Scientist: The target is a lipoate--protein ligase from a Desulfurococcaceae archaeon. Where does the nanobody sit on it?

Colleague: On a helical surface and its adjoining loops. Every structure and binding outcome here is a computational prediction, not a measurement.

Scientist: The target sequence is: MAHGYSRGENLKTYSVTLRFTKTVKLDVVFTESCAIEDVQISGDFFVYPEEALEVLENMLKGCSTTKCVEEAFSSIRKATILGFDLDSLRNKVVEALSTCSSHLPG

The starting nanobody is: EVQLLESGGGLVQPGGSLRLSCAASGRTSSIQSVGWFRQAPGKGREFVATIVLLFGVTYYGDSVKGRFTISRDNSKNTAYLQMNSLRAEDTAVYYCAANTRGHRGIEDPESYDYWGQGTQVTVSS

Backbone model:
């Protein structure tokens, strides 16, 4: 949902749920200032070592810039991933960040 | 709890080299990245280098690229900063920092939730 959470004052949160592949889903929640507050990647896929997904999710938390998102994804590029393409997932996160940022005041 | 201890600072002539060490103790398994920042008198903390521990991916500040190398020894919970071709402008207190949770970017000090006390590096010309 591109406009999941809105208050009458300012945009407080912005949630995105994406069907990335047939069985992979991306959920992102943004703060009022469009920093990533939470991210969850779920579905039917393989990631090794399994810590790589935790590192990715933790490093994405707090990101408010494309550079920050790219750093998070680059830090796990050597992980073995079957079931989704890491570069395509990064692009979806960047798109969500850009959409959130277009709602900021000024 | 994570504790960080820097060592290896000192006085060196321009063009010289130093190696800093950052030894981590406590709940070291929670550390995702270890970085170095530096602070010259009257200035804010400047990003120097970070290593993300899972695969050893490294990042460097523009002012130190090609001269400094960050590395780690997982068996000793220690990160190293090799500083070559030192300049007067590198004079600063160098701080080791660790990130155990989310971050706001590799270069942002607020990405790091544990800090050492610092070690002085002085490059005199």
């Amino acid at each position: 949902m591109a406009h999941g959470y809105s208050r009458g004052e300012n945009l407080k949160t912005y949630s995105v749920t994406l069907r990335f592949t047939k069985t992979v889903k991306l959920d992102v929640v943004f703060t009022e200032s469009c920093a990533i507050e939470d991210v969850q990647i779920s579905g039917d896929f393989f990631v090794y070592p399994e810590e790589a997904l935790e590192v990715l999710e933790n490093m994405l938390k707090g990101c408010s810039t494309t550079k920050c998102v790219e750093e998070a994804f680059s830090s796990i590029r050597k992980a073995t991933i079957l079931g989704f393409d890491l570069d395509s997932l990064r692009n979806k996160v960047v798109e969500a960040l850009s959409t959130c940022s277009s709602h900021l005041p000024g | 709890e994570v504790q960080l201890l820097e060592s290896g600072g000192g006085l060196v002539q321009p063009g010289g080299s130093l190696r800093l060490s950052c030894a981590a103790s406590g709940r070291t398994s929670s550390i995702q990245s270890v970085g170095w920042f530096r602070q010259a008198p009257g200035k804010g903390r400047e990003f120097v280098a970070t290593i993300v521990l899972l695969f050893g991916v490294t990042y460097y500040g523009d002012s130190v690229k090609g001269r400094f190398t960050i590395s780690r020894d997982n068996s000793k919970n220690t990160a190293y900063l090799q500083m070559n071709s030192l300049r007067a402008e590198d004079t600063a207190v160098y701080y080791c920092a660790a990130n155990t949770r989310g971050h706001r970017g590799i270069e942002d000090p607020e990405s790091y939730d544990y800090w050492g006390q610092g070690t002085q590096v002085t490059v005199s010309s």

Numbering is sequential along each chain, with no antibody scheme. What does mutating the binder by Y59F/R101E do?

Colleague: Tyr59 in CDR2 hydrogen-bonds to target Ser75 and the Glu71 backbone, while Arg101 in CDR3 grazes target Asn58. Predicted affinity rises, making this variant the current lead. Phe59 rests against target Glu71, and binder His103 gains contact with target Cys68. The tyrosine hydroxyl seems dispensable, though either mutation could explain the gain.

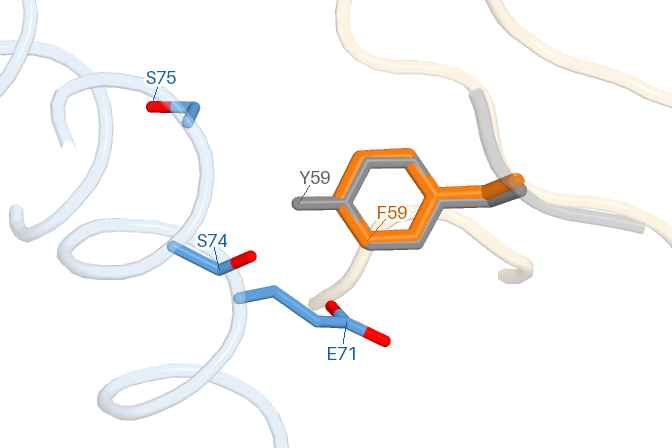
Y59F beside target Glu71 and Ser75, with the old side chain gray, the new one orange and target residues blue. Each close-up shows one of several predicted models, with close polar atoms joined by dashes; the text follows the consensus of the predictions, so the two can differ.

Scientist: And adding V57T/R104T?

Colleague: Val57 in CDR2 contacts target Ser75 and Arg77; Arg104 in CDR3 brushes target Gly62 and Cys68. The predicted effect is negative, so neither stays. Both threonines form hydrogen bonds to the target backbone, but these may not repay the lost packing, including binder His103 against target Cys68.

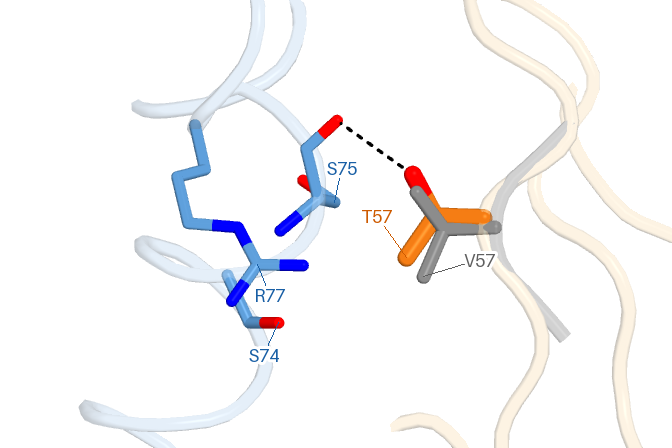
V57T with target Ser74, Ser75 and Arg77.

Scientist: What about R104K/G105P?

Colleague: Like Arg104, Gly105 touches the target only lightly, at Cys68 and Glu71. The variant underperforms in silico. Pro105 meets target Lys61, Gly62 and Cys68, but binder His103 loses its backbone hydrogen bonds to target Lys61 and Cys63. Proline's rigidity may distort the loop.

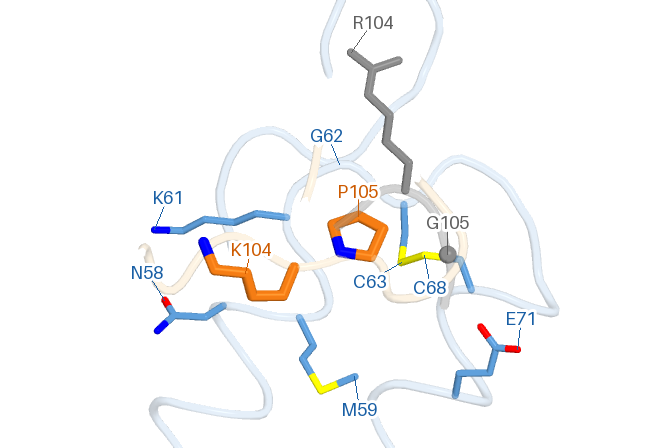
R104K/G105P near target Lys61, Gly62 and Cys68.

Scientist: How does H103F/R104I fare?

Colleague: Besides making those backbone bonds, His103 lies against target Met59 and Cys68, with Arg104 at the periphery. Predicted affinity falls sharply. No reliable pose emerges, so contacts cannot explain why.

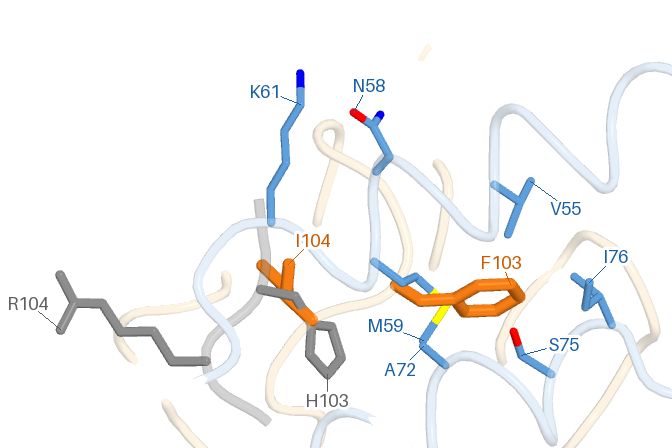
H103F/R104I laid onto the earlier pose, near target Met59 and Lys61.

Scientist: And V52I/H103Y?

Colleague: Val52 in CDR2 touches target Ser75 and shares target Met59 with His103. This variant is predicted to bind worse. Ile52 keeps its contacts, but Tyr103 retains none of histidine's, making just a backbone bond to target Gly62. Binder Ile106 also loses its bond to target Glu71. The larger ring probably fits poorly.

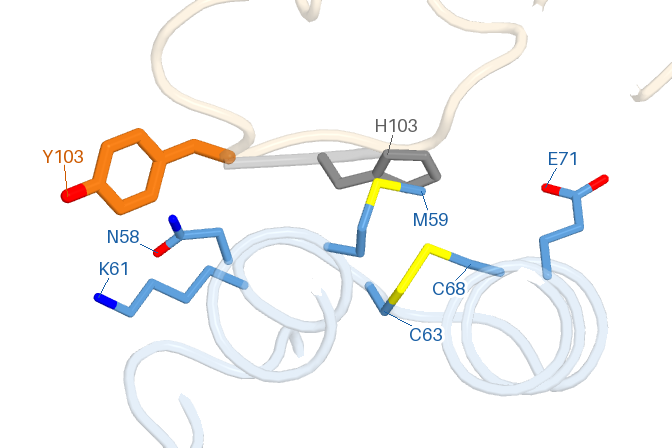
H103Y among target Met59, Lys61, Cys63 and Cys68.

Scientist: What happens with L54Y/I106K?

Colleague: Leu54 in CDR2 nestles against target Glu51, Ala52 and Val55; Ile106 contacts target Glu71 through packing and a backbone bond. Predicted affinity is much lower. The binder shifts, with Tyr54 at target Pro49 and Lys78, and Lys106 scarcely reaching target Asn58. Losing the isoleucine may unseat CDR3.

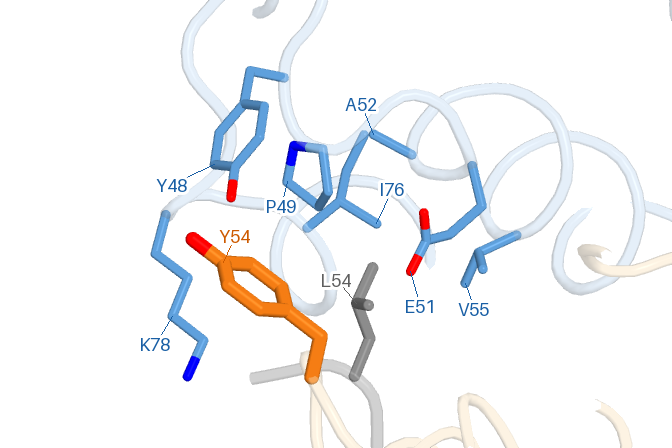
L54Y near target Pro49, Glu51 and Lys78.

Scientist: And L54Y/F55I?

Colleague: Next to Leu54's patch, Phe55 sits among target Pro49, Ile76, Lys78 and Ala79. The predicted effect is strongly negative. There is no dependable pose, but isoleucine may be unable to cover that largely nonpolar surface as the ring does.

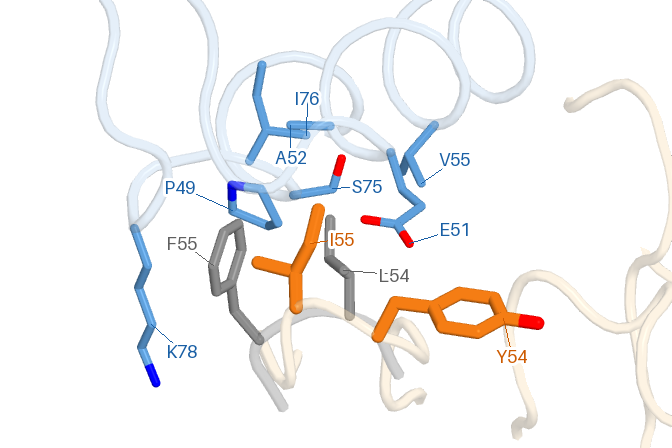
L54Y/F55I with target Pro49, Val55 and Ile76.

Scientist: What does Q32L/G102A do?

Colleague: Gln32 in CDR1 contacts target Val55 and Asn58; Gly102 skims target Asn58 and Lys61. Predicted affinity falls. Both new residues touch target Asn58, while binder His103 loses its hold on target Cys63 and Cys68, suggesting a disturbed CDR3.

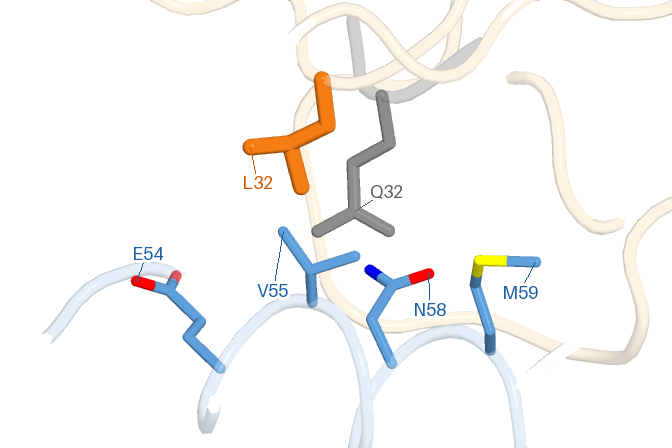
Q32L beside target Val55 and Asn58.

Scientist: How about R104N/E107K?

Colleague: Arg104 has only glancing contacts, whereas Glu107 forms a salt bridge with target Lys67. The variant is predicted to bind far worse. Its placement is uncertain, though a lysine facing target Lys67 would plausibly turn attraction into repulsion.

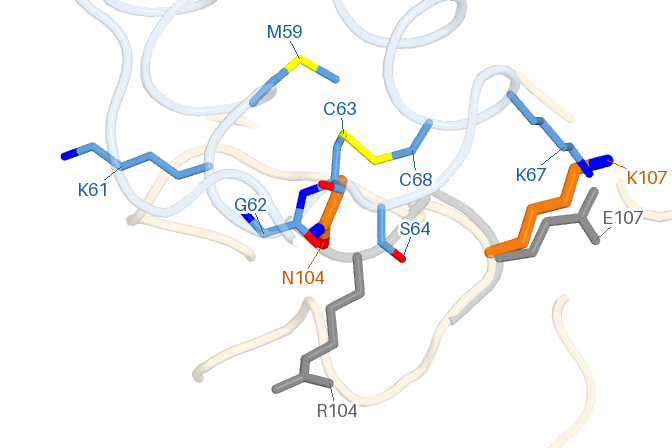
R104N/E107K laid onto the earlier pose, near target Gly62 and Lys67.

Scientist: And L54Y/E107D?

Colleague: Leu54 covers target Glu51, Ala52 and Val55, and Glu107 pairs with target Lys67. Predicted affinity is higher, and this becomes the current lead. Tyr54 hydrogen-bonds to target Glu51, and Asp107 keeps the salt bridge. Binder Phe55 and Gly102 gain backbone bonds to target Lys78 and Asn58, respectively. Both loops may settle better, though neither mutation can be credited alone.

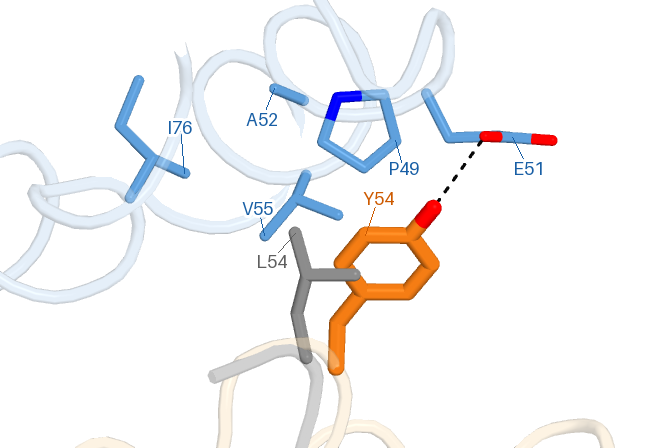
L54Y with target Pro49, Glu51 and Val55.

Scientist: What does V57T/R104T do in this background?

Colleague: Val57 still contacts target Ser75 and Arg77, and Arg104 grazes target Gly62 and Cys68. Predicted affinity falls steeply. Thr57 bonds to the target's Ser75 backbone but loses Arg77, and binder Asp107 lies near target Glu71, where like charges may repel.

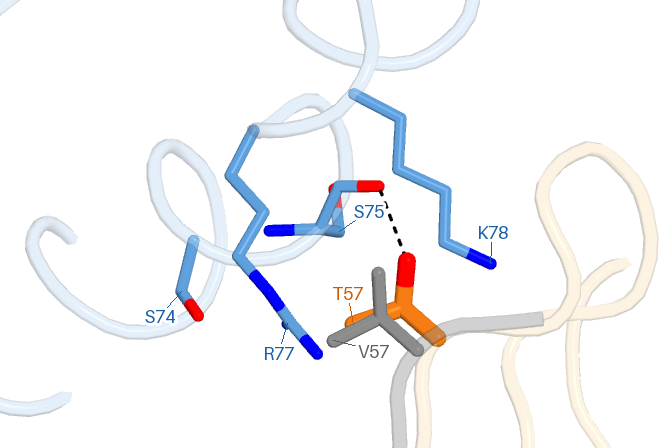
V57T beside target Ser75 and Arg77.

Scientist: And V52F/G105L?

Colleague: Val52 rests on target Met59 and Ser75; Gly105 just reaches target Cys68 and Glu71. The variant underperforms badly in silico, with no trustworthy pose. Both mutations add bulk, perhaps more than the interface can hold.

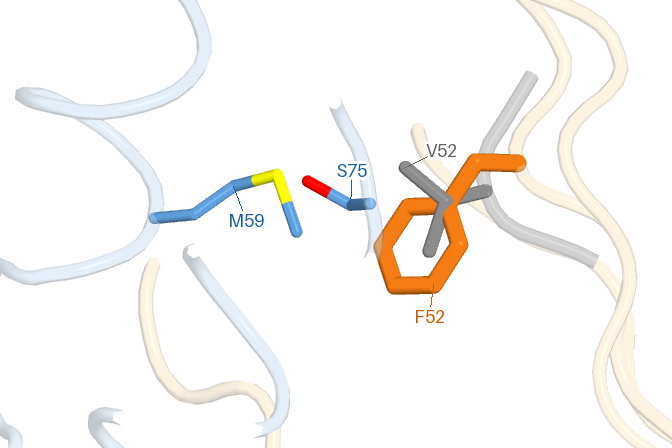
V52F with target Met59 and Ser75.

Scientist: What about E101R/H103Y?

Colleague: Glu101 brushes target Asn58 and Lys61. His103 now hydrogen-bonds to target Met59, Lys61 and Glu71 and touches Cys68. Predicted affinity is far lower. In an altered pose, Arg101 has no stable partner and Tyr103 makes a backbone bond to target Glu54. Again, tyrosine seems a poor substitute for histidine.

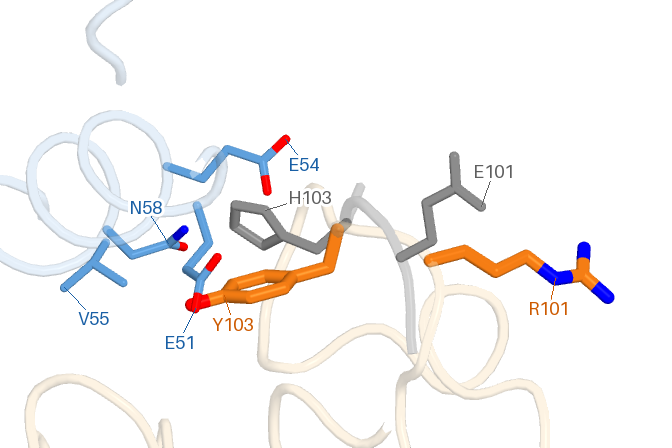
E101R/H103Y near target Glu54 and Asn58, with the old binder laid onto the new pose.

Scientist: How does Y54L/V57T fare?

Colleague: Tyr54 contacts target Pro49, Glu51 and Val55, and Val57 meets target Ser75 and Arg77. The variant outperforms in silico and becomes the current lead. Leu54 regains its original patch, Thr57 touches target Ser75, and binder Phe55 loses its bond to target Lys78. These contacts do not explain the gain. The earlier setbacks with V57T may reflect R104T or the background.

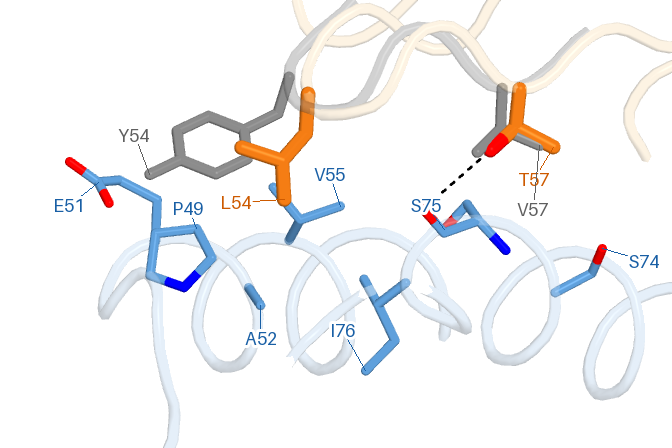
Y54L/V57T with target Glu51, Val55 and Ser75.

Scientist: And F55Y/D107E?

Colleague: Phe55 occupies the patch around target Pro49 and Ile76, while Asp107 pairs with target Lys67. The predicted effect is heavily negative, and the pose is unresolved. Burying a hydroxyl could be costly, or the longer acid could contribute.

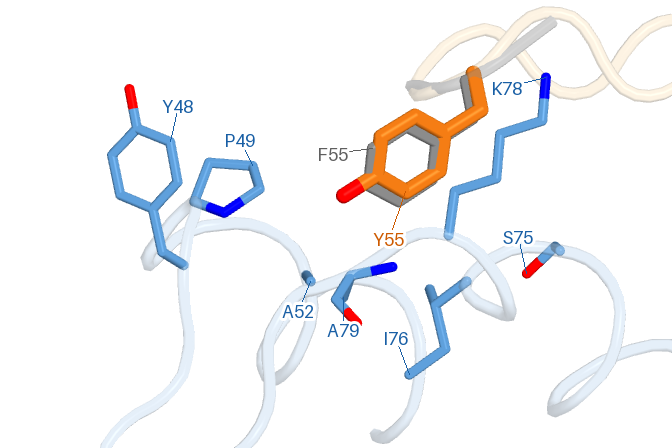
F55Y among target Pro49, Ile76, Lys78 and Ala79.

Scientist: What happens with Q32W/F59Y?

Colleague: Gln32 now leans on target Met59, and Phe59 on target Glu71. This is predicted to bind much worse. Trp32 keeps its contact and Tyr59 bonds to the target's Glu71 backbone, but binder Gly102 loses its bond to target Asn58. Bulky tryptophan may displace CDR3.

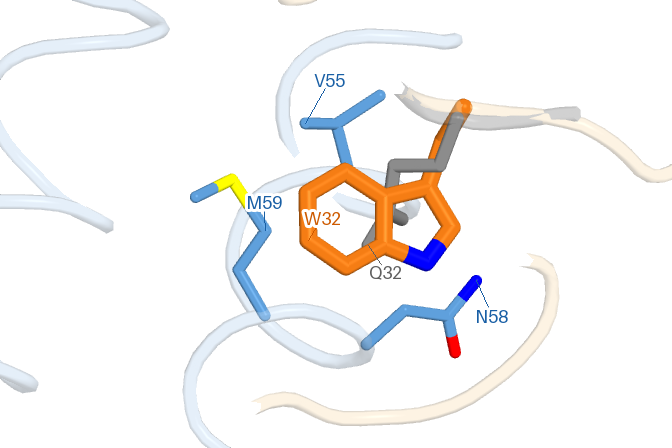
Q32W beside target Val55, Asn58 and Met59.

Scientist: And F55W/G102K?

Colleague: Phe55 contacts target Pro49, Ile76, Lys78 and Ala79; Gly102 bonds backbone to backbone with target Asn58. Predicted affinity falls markedly. With no credible pose, crowding by the larger side chains is only a guess.

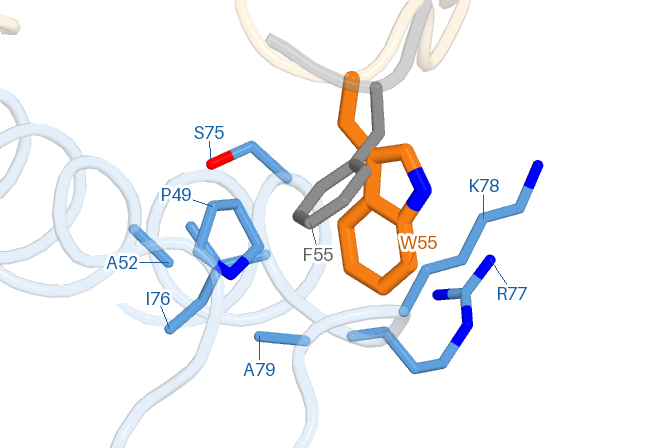
F55W laid onto the earlier pose, near target Pro49 and Ile76.

Scientist: Which design comes out best?

Colleague: The one carrying V57T/Y59F/R101E/E107D. It is predicted to bind far better than the start, with a confidently modelled interface in which binder Glu101 forms a salt bridge to target Lys61.

Its sequence is: EVQLLESGGGLVQPGGSLRLSCAASGRTSSIQSVGWFRQAPGKGREFVATIVLLFGTTFYGDSVKGRFTISRDNSKNTAYLQMNSLRAEDTAVYYCAANTEGHRGIDDPESYDYWGQGTQVTVSS

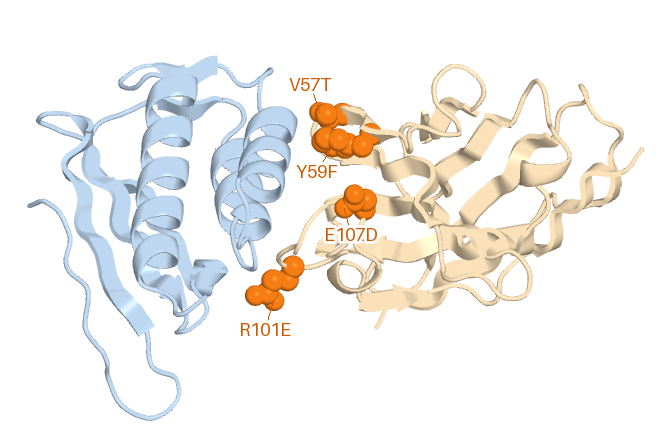
The final complex, with the target pale blue, the binder pale orange and side chains that differ from the start as orange spheres.

Scientist: So what does this target want from a binder?

Colleague: In CDR2, the predictions favor mostly nonpolar packing: compact Val52 on target Met59, Leu54 on target Ala52 and Val55, Phe55 at target Pro49 and Ile76, small Thr57 on target Ser75, and Phe59 along target Glu71. In CDR3, they favor His103 against target Met59 and Cys68, backbone bonds from Gly102, His103 and Ile106, and acids at 101 and 107 facing target Lys61 and Lys67.

They disfavor replacing binder Phe55, His103 or even the lightly engaged Arg104, enlarging Gln32, Val52, Gly102 or Gly105, and placing lysine at 106 or 107. Because the mutations come in pairs, each preference for a single position remains an inference.